Editing a minibinder against a Castellaniella cupredoxin domain-containing protein

The target was a cupredoxin domain-containing protein from Castellaniella.

Target sequence: MPAHAPAHTPAHAQEHAQPERVIEIAMDDAMRFHPDRIPVRPGETVRLRLHNAGRLAHEFVLGKPDEILAHAQEMRAHPGMPAHHEANALTLEPGRSGELVWTFAQPGTLDFACTIPGHYEAGMRGRFLIE

Starting binder: QIEEEFKELLKEFGFENFSKEEKKEVVEDVLLFFDRLIENGKEGMSIDEYIEIVYEFLKEQLLRIVKRRR

All structures and binding outcomes here were computed predictions, not laboratory measurements.

Design 1 made the edits I53V, E60A and R68E in binder helix 3. I53 had rested on target E121, E60 had touched target L56 and hydrogen-bonded to H119, and R68 had sat near target R55. It ranked lower than the start, which remained the incumbent. V53 still met target E121, but A60 and E68 had no lasting contacts, and binder N40 lost its bond to the target A122 backbone. The missing hydrogen bonds may have outweighed any relief of charge repulsion.

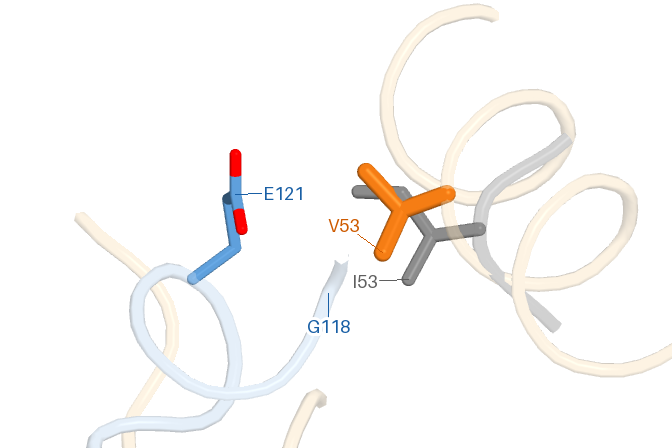
I53V beside target G118 and E121, with the old side chain gray, the new one orange and target residues blue. Dashes in these pictures mark polar contacts in a single prediction; the discussion ignores those that don't recur across predictions.

Design 2 paired E60A with R64Y. Binder E60 had bonded to target H119, while R64 had lain against target R55 and L56. The pair was inferior by the score and was dropped. No reliable binding arrangement emerged, so contacts could not explain why.

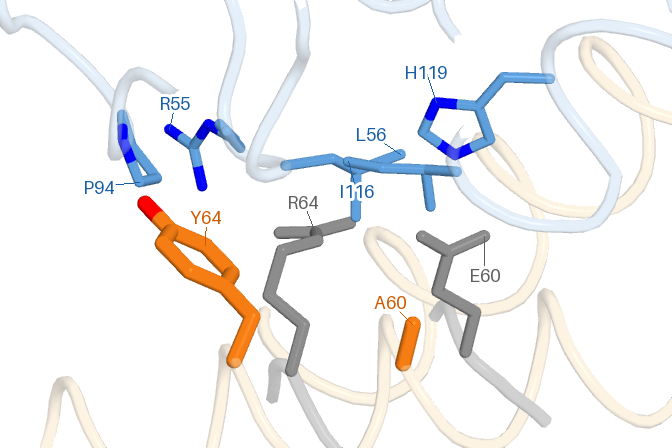
R64Y and E60A near target R55, L56 and H119.

Design 3 combined L37F, at a helix 2 residue touching target E121, with R64W, beside target R55 and L56. It ranked lower, and the incumbent stayed. Its position on the target was too uncertain to show whether either bulky ring was responsible.

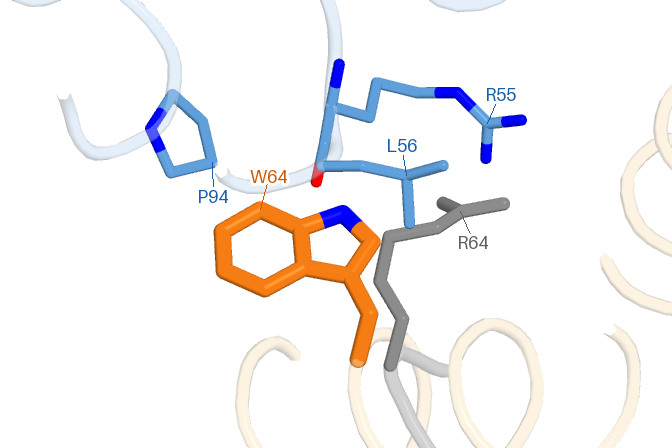
R64W with target R55, L56 and P94.

Design 4 introduced V54I and R64S. V54 had no regular target contact, whereas R64 had placed its positive charge against target R55 and touched L56. This design ranked far higher and became the incumbent. S64 hydrogen-bonded to the target R55 backbone and binder R68 settled against that residue, though binder Q61 left target L56. Trading a repelling charge for a short backbone-binding side chain probably helped, but an indirect effect of I54, still off the interface, could not be excluded.

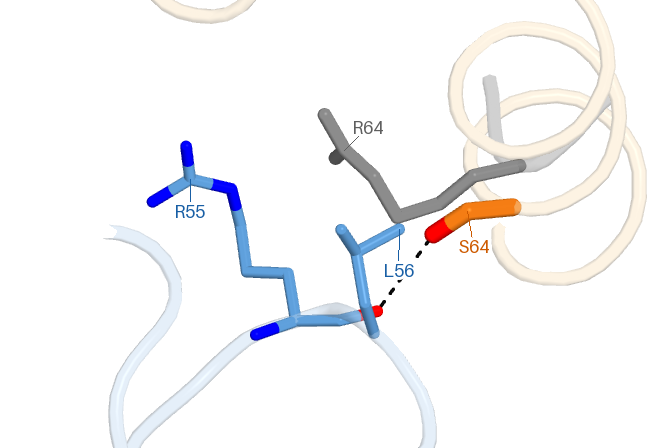
R64S next to target R55 and L56.

Design 5 made E43S in a binder loop and E49D in helix 3, where neither glutamate had consistently reached the target. It ranked about level with the incumbent, which was retained. The replacements formed no steady contacts either, which likely explained the similar result.

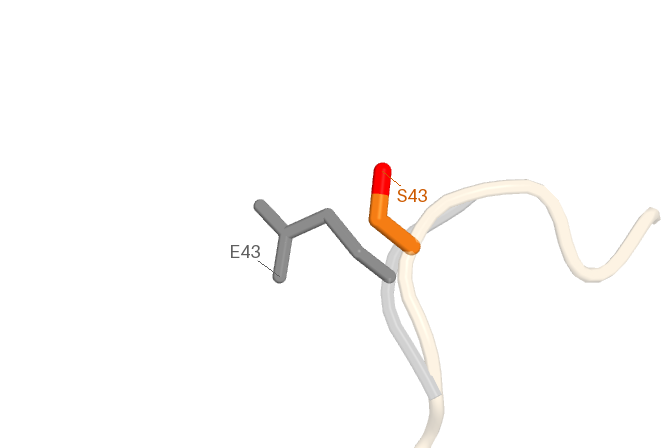
E43S, with no target residue near enough to draw.

Design 6 brought together E5M, L32I and E60Q. E5 had been off the interface in helix 1, L32 had touched target A30, and E60 had leaned on target L56 and H119, bonding to the latter. Superior by the score, it took over as incumbent. Q60 kept that bond and added one to the target P117 backbone, while binder R36 gained bonds to the backbone of target A122 and G123. I32 stayed on target A30, and M5 remained uninvolved. Unlike charged glutamate, glutamine can donate a hydrogen bond to a backbone carbonyl, a plausible advantage that was not tested alone.

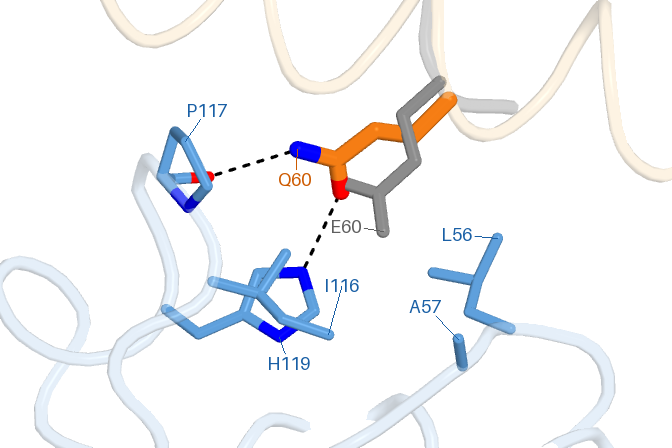
E60Q among target L56, P117 and H119.

Design 7 tried F33W and S64E. F33 had nestled among target M31, G118 and A122, and S64 had bonded to the target R55 backbone. The design ranked lower and was set aside. W33 bonded to the target G118 backbone but left A122. E64 gave up the serine's bond, lying on target L56 near the similarly charged E93. Binder R36 also lost its bond to target A122. A new salt bridge from binder K67 to target E93 apparently did not compensate.

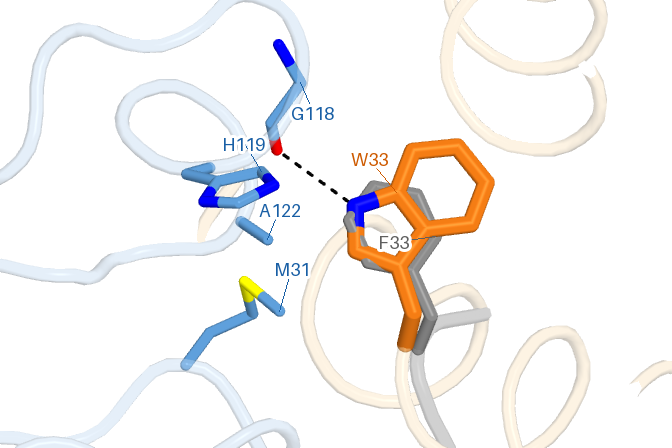
F33W with target M31, G118, H119 and A122.

Design 8 made F33L and R68Q, replacing the ring on target M31, G118 and A122 and the arginine against target R55. By the score it was far inferior, leaving the incumbent in place. Both new residues only grazed those partners, and the bonds from binder R36 to target G123 and from binder S64 to target R55 disappeared. Leucine may have underfilled the ring's space, although R68Q could have shared the cost.

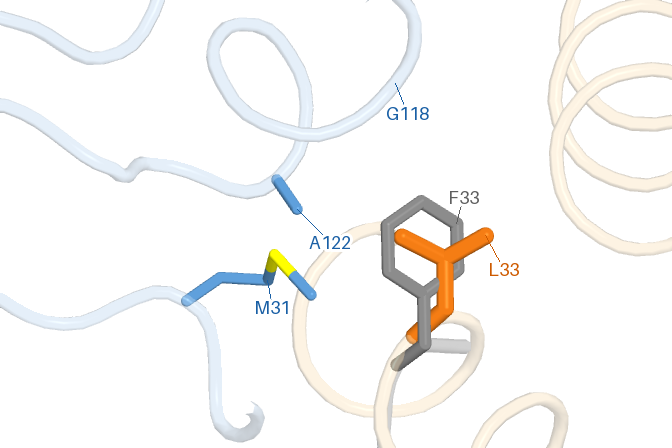
F33L facing target M31, G118 and A122.

Design 9 combined E25D and F33Y. E25 had lain along target R55 in a salt bridge, and F33 had covered target M31, G118 and A122. It ranked far lower, and neither edit was kept. D25 preserved the bridge without the close packing, while Y33 retained the ring's contacts and bonded to the target G118 backbone. Binder S64 lost its bond to target R55. The shorter acid or added hydroxyl may have shifted the binder, but the contacts did not fully explain so large a drop.

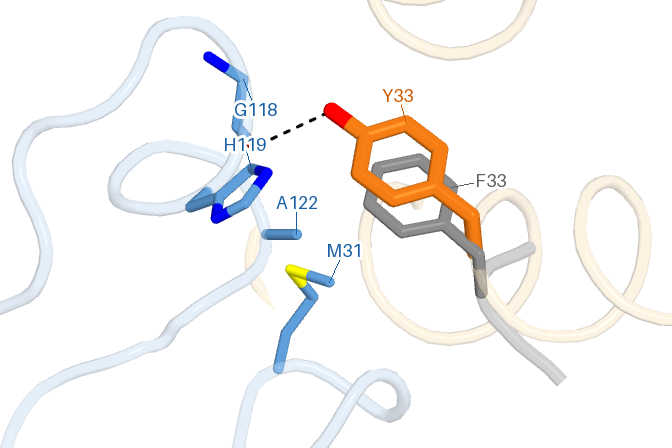
F33Y beside target M31, G118, H119 and A122.

Design 10 introduced E56L and Q61V. Binder E56 had rested on target P117, and Q61 had only brushed target L56. This design ranked higher, and both edits passed into the incumbent. V61 now sat against target L56, while the binder's own L56 made glancing contact with target R76, P79 and P117. A compact nonpolar partner for the target leucine was a likely benefit, though the edits were not separated.

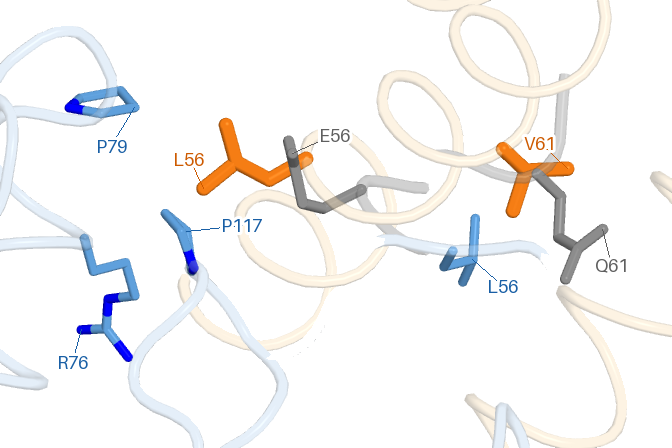
E56L and Q61V with target L56, R76, P79 and P117.

Design 11 made I53M, F57L and K67I. I53 had touched target R76 and E121, F57 had spanned target M31 and L56, and K67 had formed a salt bridge with target E93. The result was inferior by the score and was discarded. M53 additionally reached target G118, but L57 only skimmed the surface and I67 lost the bridge. Binder Q60 and S64 also lost their bonds to the target backbone. Looser packing and weaker polar anchoring probably both contributed.

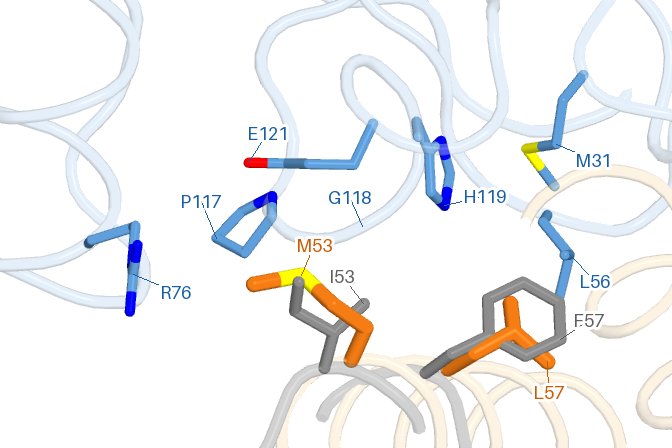
I53M and F57L near target M31, L56, R76 and E121.

Design 12 altered helix 2 with I32M, R36I and L37E. I32 had touched target A30, L37 had touched target E121, and R36 had bonded to the backbone of target A30, M31, A122 and G123. It ranked far lower, so the incumbent held. M32 moved to target D29, E37 bonded to the target A122 backbone, and I36 lay on target A30 and A122. Isoleucine's side chain cannot make the arginine's hydrogen bonds, which was plausibly a major cost.

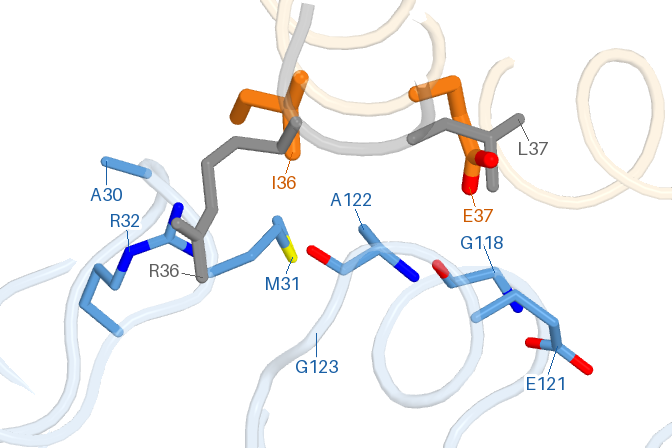
R36I and L37E with target A30, M31, E121, A122 and G123.

Design 13 applied R36Q and L37T to the same backbone-binding arginine and the leucine on target E121. It proved inferior by the score and was not adopted. Q36 hardly reached the target, T37 met target A122, and binder N40 lost its hold on target A122 and G123. New links from binder K42 to target E121 and from binder E52 to target R76 seemed insufficient to replace the arginine's network.

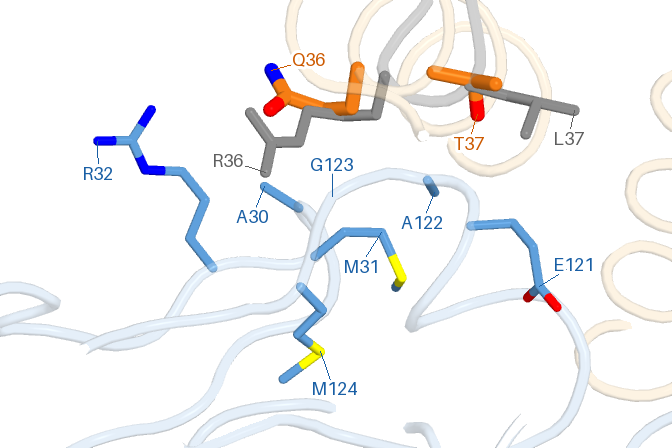
R36Q and L37T near target A30, R32, E121 and A122.

Design 14 substituted R36D and L37N, again where the binder had held the target backbone and touched target E121. The pair ranked far lower and was dropped. D36 only brushed target A30 and R32, N37 rested on target A122, and binder I32 and N40 lost packing. Although its charge complemented target R32, aspartate was probably too short to exploit this, and it could not donate the arginine's hydrogen bonds.

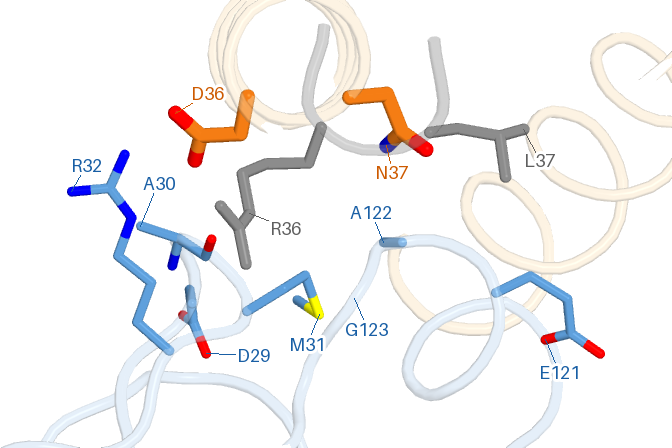
R36D and L37N beside target A30, R32, E121 and A122.

Design 15 combined F33V, R36Y and I53Y. F33 had covered target M31, G118 and A122, R36 had bound the adjoining backbone, and I53 had met target R76 and E121. The incumbent stayed, as this design was far inferior by the score. It could not be placed dependably on the target, leaving the cause unresolved.

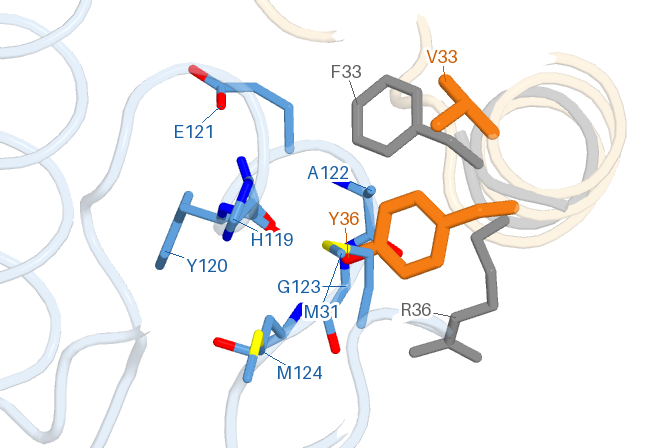
R36Y and F33V laid onto the incumbent's pose, with target M31, E121, A122 and G123.

Design 16 made Q60S and V61K. Q60 had bonded to target P117 and H119, and V61 had pressed against target L56. It ranked far lower and went no further. S60 made neither bond, while K61 still touched target L56. Binder F57 slipped off target M31, and binder S64 and R68 lost their bond and packing, respectively, at target R55. Serine's short reach, perhaps with the added charge beside a leucine, may have unseated helix 3.

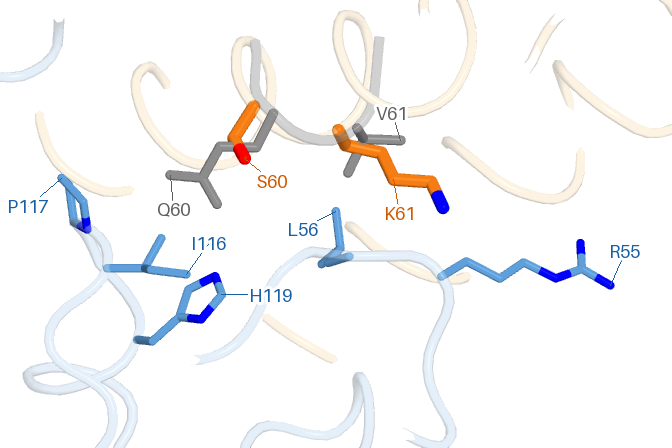
Q60S and V61K among target R55, L56, P117 and H119.

Design 17 introduced L37F, I53L and K67R. L37 and I53 had shared target E121, I53 had also met target R76, and K67 had paired with target E93. The score was inferior, and the incumbent remained. F37 stayed on target E121 and L53 extended its contacts to target P117 and G118, but R67 scarcely reached target E93. Binder Q60 switched its backbone bond from target P117 to A57, and binder E39 bridged to target R32. The new contacts were apparently worth less than those displaced.

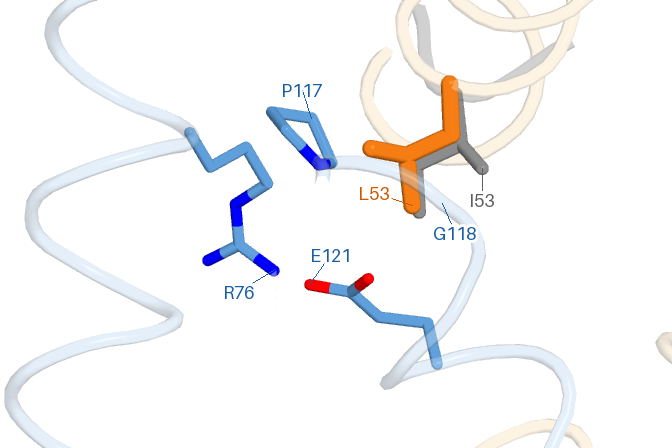
I53L with target R76, P117, G118 and E121.

Design 18 paired E39D, at a residue without a regular target partner, with S64Y, at the serine bonded to the target R55 backbone. It ranked lower and was not kept. D39 stayed unengaged, and Y64 lay against target R55 without the bond. Binder R68 moved away from target R55, while binder E52 bridged to target R76. The large ring seemed a poor substitute for serine's close hydrogen bond.

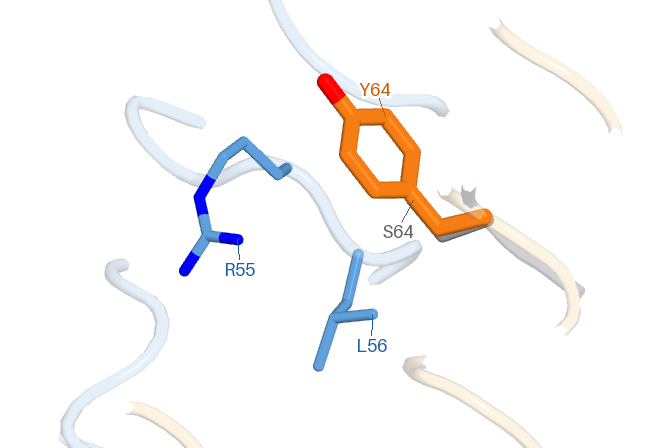
S64Y against target R55 and L56.

The best overall was design 10, which carried E5M, L32I, V54I, E56L, E60Q, Q61V and R64S. It ranked far higher than the start, and its interface was predicted with confidence.

Final binder: QIEEMFKELLKEFGFENFSKEEKKEVVEDVLIFFDRLIENGKEGMSIDEYIEIIYLFLKQVLLSIVKRRR

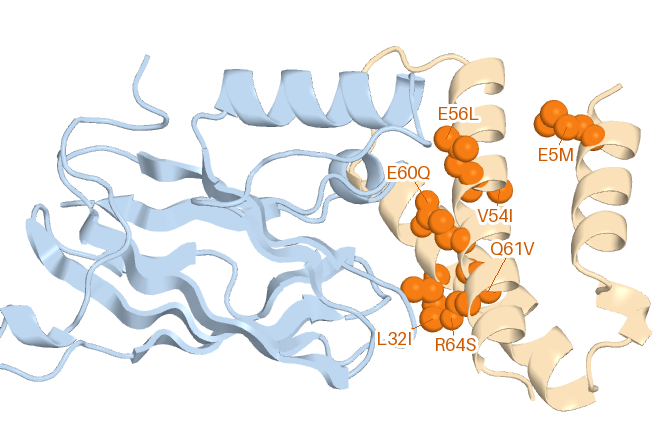
The final complex, with the target pale blue, the binder pale orange and side chains that differ from the start as orange spheres.

The predictions favored a binder that combined snug nonpolar packing with hydrogen bonds to the target's exposed backbone. Because edits came in groups, preferences at single positions remained inferences. On binder helix 2, they favored acidic E25 and D29 facing target R55, aliphatic residues at 32 and 37 on target A30 and E121, and phenylalanine at 33 over target M31, G118 and A122. Binder R36 supplied a long donor to the target backbone despite nearby target R32, supported by binder N40.

On binder helix 3, the predictions favored I53 on target R76 and E121, F57 across target M31 and L56, and a small nonpolar residue at 61. Around these, glutamine at 60 bonded to target P117 and H119, serine at 64 bonded to the target R55 backbone, and binder E49 and K67 paired with target R76 and E93. The predictions disfavored designs that resized binder F33, replaced R36, shortened position 60, or put an aromatic or charged side chain at 64, even when new contacts appeared elsewhere.